The target is profilin from the TACK group of archaea.

Target sequence: MAQQTKKQLVHDLDFDLIFECSDSIRFVGICTTHGQLLDAKYRNGISPLLSDSGLQFSVMKSSIRHATRLDPEGNLGKPEYSITSYENVKRATIPIDSHLLLLVSFEKKADEGVIMKKILEIIKFSS

Starting nanobody, numbered sequentially along the chain: QVKLQESGGGLVQPGESLTLSCAVSVRISDINELGWYRQAPGKQREMVASISSRGTTNYLDSVKGRFTVSRDNTKNTVKLQMNSLKPEDTAIYYCNALYLRNGRLRNYWGQGTQVTVSS

None of these binders was made or tested, so every structure and binding effect below is a prediction.

Incorporating L98R and L105Y, both in the nanobody's CDR3, was predicted to reduce affinity sharply. Leu98 had rested against the target's Leu100, while Leu105 had paired its backbone with the target's Leu13 and packed against Leu13 and Ile30. The mutant could not be placed reliably. A charge or a bulky ring may fit this hydrophobic patch poorly, but the two effects could not be separated.

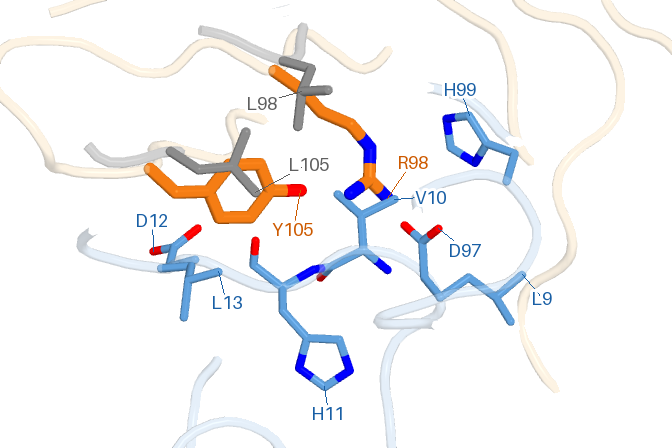
L105Y and L98R overlaid on the earlier pose near target Val10, Leu13 and Asp97, with old side chains gray, new ones orange and target residues blue. Dashes in these pictures mark polar contacts in a single prediction; the text goes by what most predictions agree on, which may be fewer bonds.

S52H in CDR2 together with G103W in CDR3 likely disfavored complex formation, and heavily. Ser52 had hydrogen-bonded to the target's Gln36, and Gly103 had used its backbone to bond with the target's Phe15 and Asp39. No dependable pose emerged. Tryptophan may have crowded that close approach, though the histidine could also have been responsible.

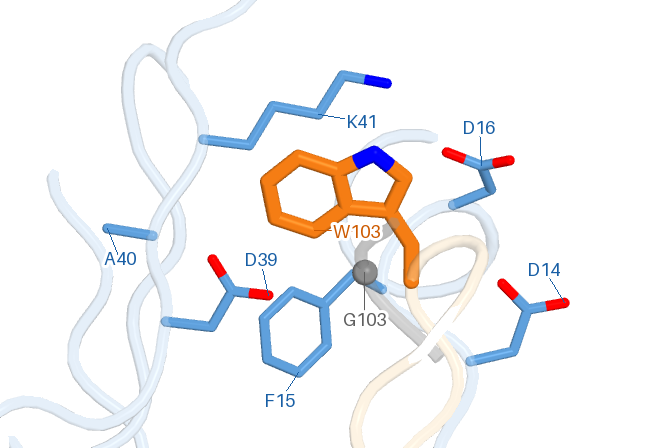
G103W beside target Phe15, Asp39 and Lys41.

Predicted engagement of the target by the L105P mutant waned dramatically, leaving no trustworthy pose. Proline lacks an amide hydrogen and restricts the backbone, so it probably disrupted the pairing with the target's Leu13 while also giving up leucine's reach toward Ile30. The starting nanobody remained the working design.

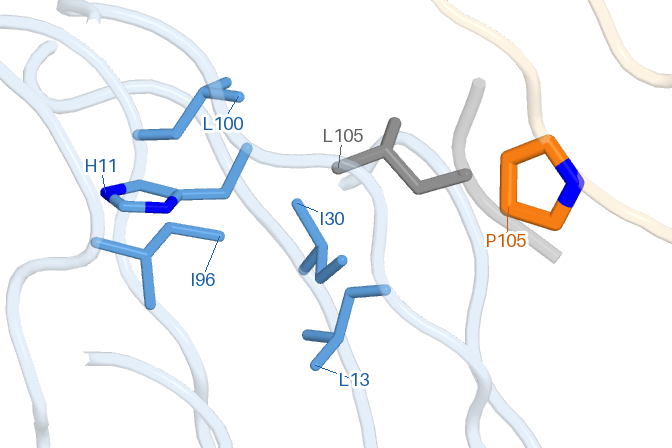
L105P overlaid on the earlier pose near target Leu13 and Ile30.

The modelled interface after L100Y and N107Y, both in CDR3, was plausibly more stable. Tyr100 kept leucine's packing against the target's Ile30 and Leu38, but not Asp39. Asn107 had touched the target's Val10 and hydrogen-bonded to His11 and Asp12. Tyr107 instead paired backbones with His11, packed against His11 and Asp97, and hydrogen-bonded to Asp97, a job suited to a ring with a polar tip.

Nearby, the binder's framework gained hydrogen bonds from Tyr37 to the target's Asp97 and from the Met47 backbone to Ser98. The binder's Asn102 also bonded to Asp39, while Arg106 stopped packing on Asp12. Neither tyrosine could take sole credit here, and both entered the working design.

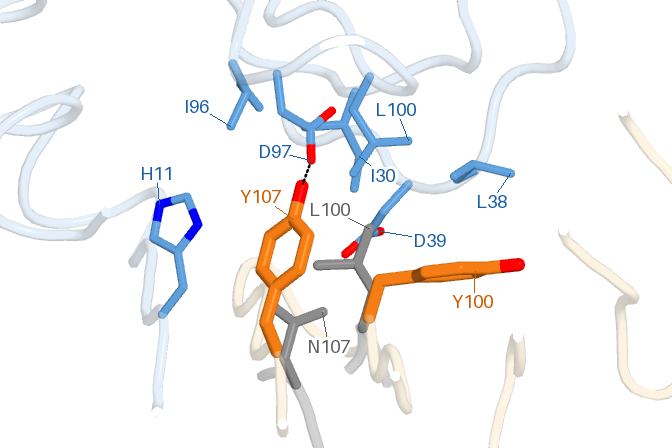
N107Y and L100Y among target His11, Ile30, Leu38 and Asp97.

Incorporating G103D was expected to boost affinity. Aspartate preserved glycine's backbone bonds to the target's Phe15 and Asp39, added packing against Phe15 and Lys41, and formed a salt bridge with Lys41. That attraction apparently outweighed the cost of sitting near the negatively charged Asp39. Among other adjustments, the binder's Leu105 reached the target's Ile96, Tyr100 left Ile30, and Asn102 lost its bond to Asp39. Asp103 was carried forward.

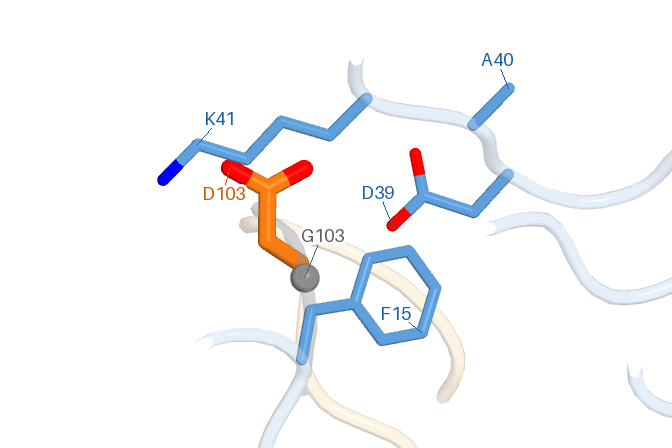
G103D with target Phe15, Asp39 and Lys41.

Y100L combined with L105P likely disfavored complex formation to a large degree. Tyr100 had lain against the target's Leu38, and Leu105 now packed among the target's Leu13, Ile30, Ile96 and Leu100. The mutant had no reliable pose. Proline had been damaging on its own, so this result said little about position 100.

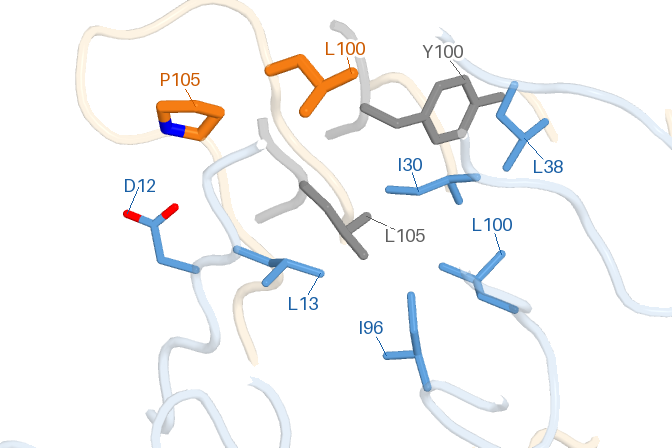
L105P and Y100L overlaid on the earlier pose near target Leu13, Ile30, Leu38 and Ile96.

Computed engagement by the single Y100L mutant fell steeply. The restored leucine still touched the target's Leu38 and added Asp39, and the binder's Leu98 also reached Leu38. However, the binder's Asp103 lost its backbone bond to Asp39, and Leu105 slipped away from the target's Ile96 and Leu100. Tyrosine may therefore have mattered more for bracing the loop than for its direct contact.

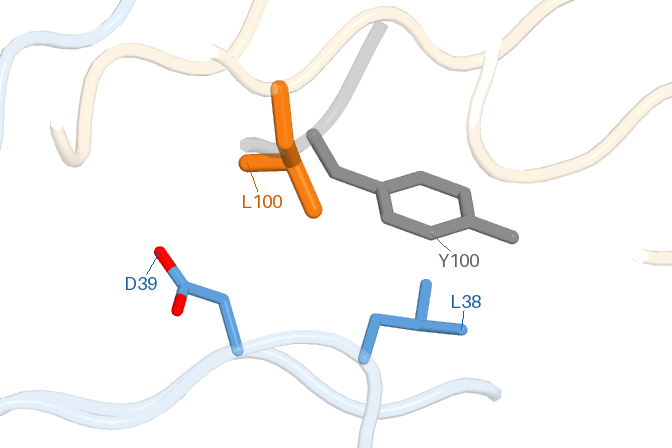
Y100L next to target Leu38 and Asp39.

The interface after L105P alone, now in the working design with both tyrosines and Asp103, was predicted to be far less stable. No credible pose was found. The gains elsewhere apparently could not replace leucine's backbone pairing with the target's Leu13 and its hydrophobic packing.

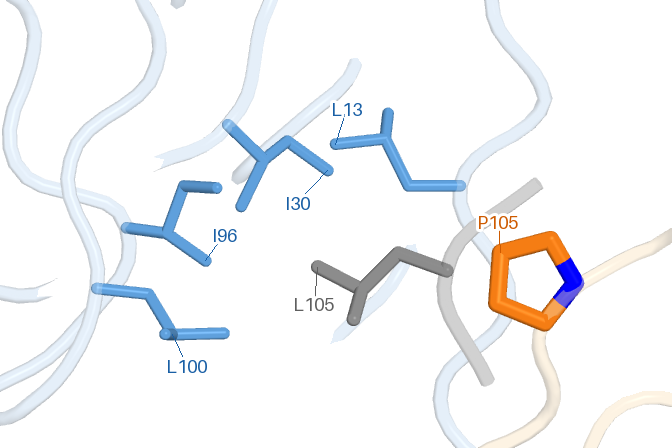
L105P overlaid on the earlier pose among target Leu13, Ile30, Ile96 and Leu100.

Incorporating S50L in CDR2 was predicted to raise affinity. Ser50 had only grazed the target's His99, whereas leucine packed against it. With no other contact changes evident, the likeliest explanation was that the larger nonpolar side chain covered more of the histidine ring. Leu50 joined the working design.

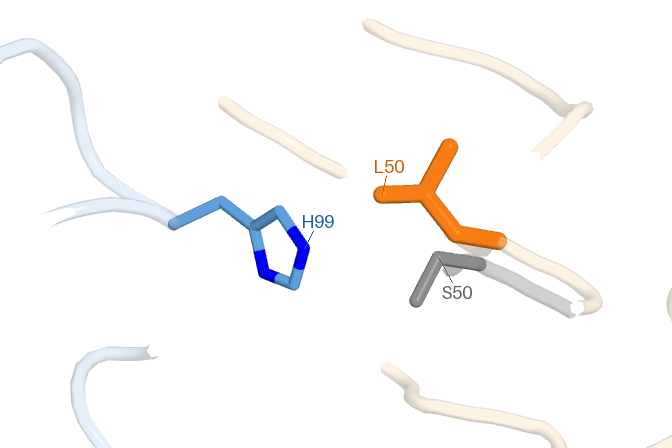
S50L beside target His99.

Y99R paired with D103G in CDR3 likely made complex formation much less favorable. Tyr99 had made no consistent contact with the target, while Asp103 had supplied the salt bridge to the target's Lys41. The mutant yielded no convincing pose. Losing that bridge was a reasonable suspect, but arginine might also have disturbed the loop.

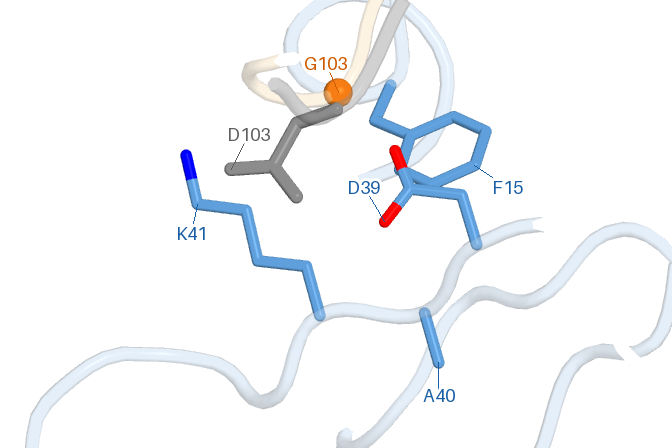
D103G near target Phe15, Asp39 and Lys41.

Modelled engagement by the N58F mutant, altered in CDR2, weakened greatly. Asn58 had only brushed the target's His34 and His99, yet with phenylalanine there the complex could not be modelled with confidence. Such light contacts did not explain so large a loss, although the ring may have lacked room.

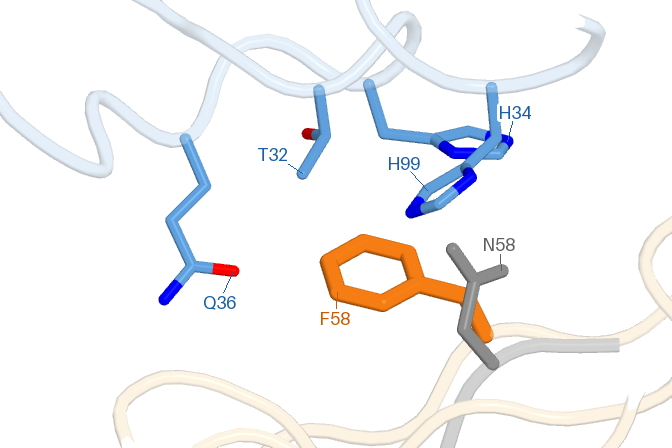
N58F near target His34, Gln36 and His99.

The computed interface after Y100L, this time with Leu50 present, was plausibly much less stable. Leucine touched the target's Asp39 where tyrosine had touched Leu38. Farther away, the binder's Tyr37 lost its hydrogen bond to Asp97, and Met47 lost its hold on Ser98 and His99. This suggested that position 100 influenced how the whole nanobody sat.

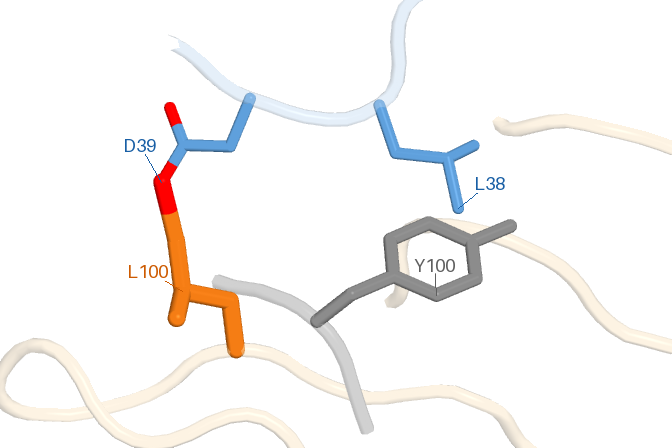
Y100L alongside target Leu38 and Asp39.

Incorporating L105P into the Leu50 working design was expected to cut affinity severely. Once again there was no dependable pose, consistent with a need for both a pairing backbone opposite the target's Leu13 and a side chain that fills the neighboring hydrophobic patch.

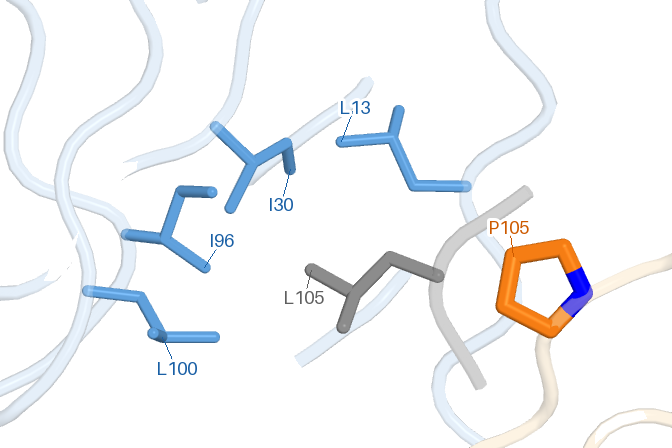
L105P overlaid on the earlier pose beside target Leu13, Ile30, Ile96 and Leu100.

D103G by itself likely disfavored complex formation strongly, and the mutant could not be positioned reliably. Glycine removed the salt bridge to the target's Lys41 and the packing on Phe15, and may have loosened the loop. This reversal alone was thus enough for a large predicted loss, without Y99R.

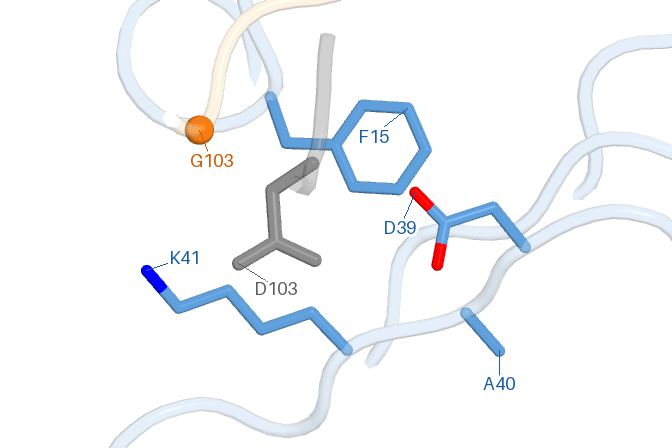
D103G beside target Phe15, Asp39 and Lys41.

Predicted engagement by the mutant carrying Y100L and D103G dropped substantially. The nanobody settled into a shifted pose, with its Leu100 against the target's Ile30, Leu38 and Asp39, and Gly103 keeping only the backbone bond to Phe15. The binder's Asn32 bonded to Leu38 and Asn58 to His34, much like the starting arrangement, but the framework contacts with Asp97, Ser98 and His99 were lost. The recovered contacts apparently did not compensate, and the working design stayed as it was.

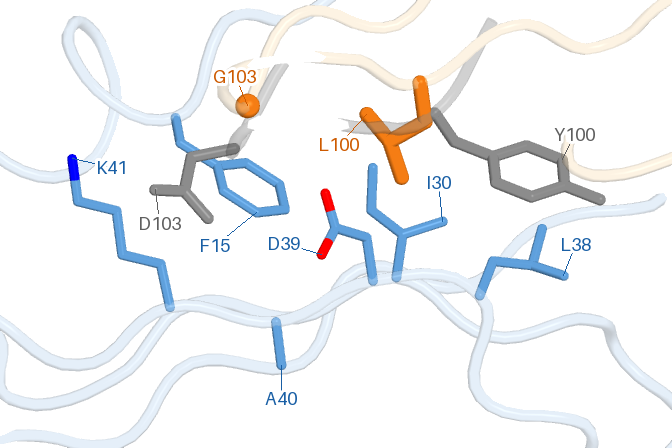
D103G and Y100L among target Phe15, Ile30, Leu38, Asp39 and Lys41.

The best design overall carried S50L, L100Y, G103D and N107Y. Its interface was modelled confidently, and it was predicted to bind far better than the starting nanobody.

Final sequence: QVKLQESGGGLVQPGESLTLSCAVSVRISDINELGWYRQAPGKQREMVALISSRGTTNYLDSVKGRFTVSRDNTKNTVKLQMNSLKPEDTAIYYCNALYYRNDRLRYYWGQGTQVTVSS

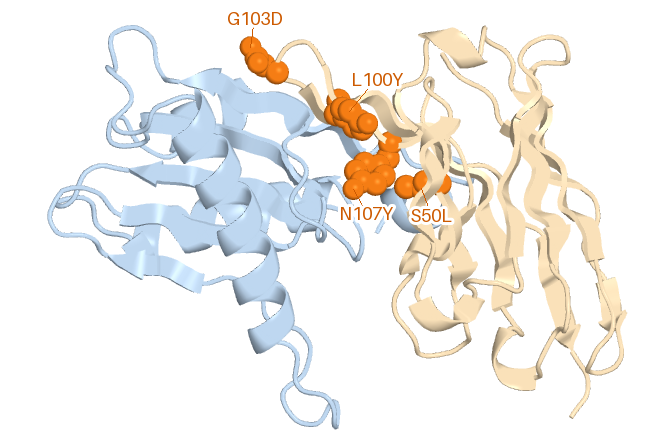
The whole final complex, with the target pale blue, the binder pale orange and the side chains that differ from the start as orange spheres.

For this profilin, the predictions favor a CDR3 whose backbone at positions 103, 105 and 107 pairs with the target's Phe15, Leu13 and His11. Along that stretch they favor aspartate at 103 to meet the target's Lys41, and leucine at 105 to pack among Leu13, Ile30, Ile96 and Leu100. Tyrosine at 107 suits Asp97, though it was never tried alone, and the binder's Arg104 and Arg106 complement Asp12. Tyrosine is preferred at 100, against the target's Leu38, and leucine at 50, against His99, with framework residues Tyr37 and Met47 holding the same target loop.

The predictions argue against proline at binder position 105, phenylalanine at 58, and a return to leucine at 100 or glycine at 103. L98R, L105Y, S52H, G103W and Y99R appeared only in pairs that fared badly, so they deserve caution, but their individual effects remain unknown.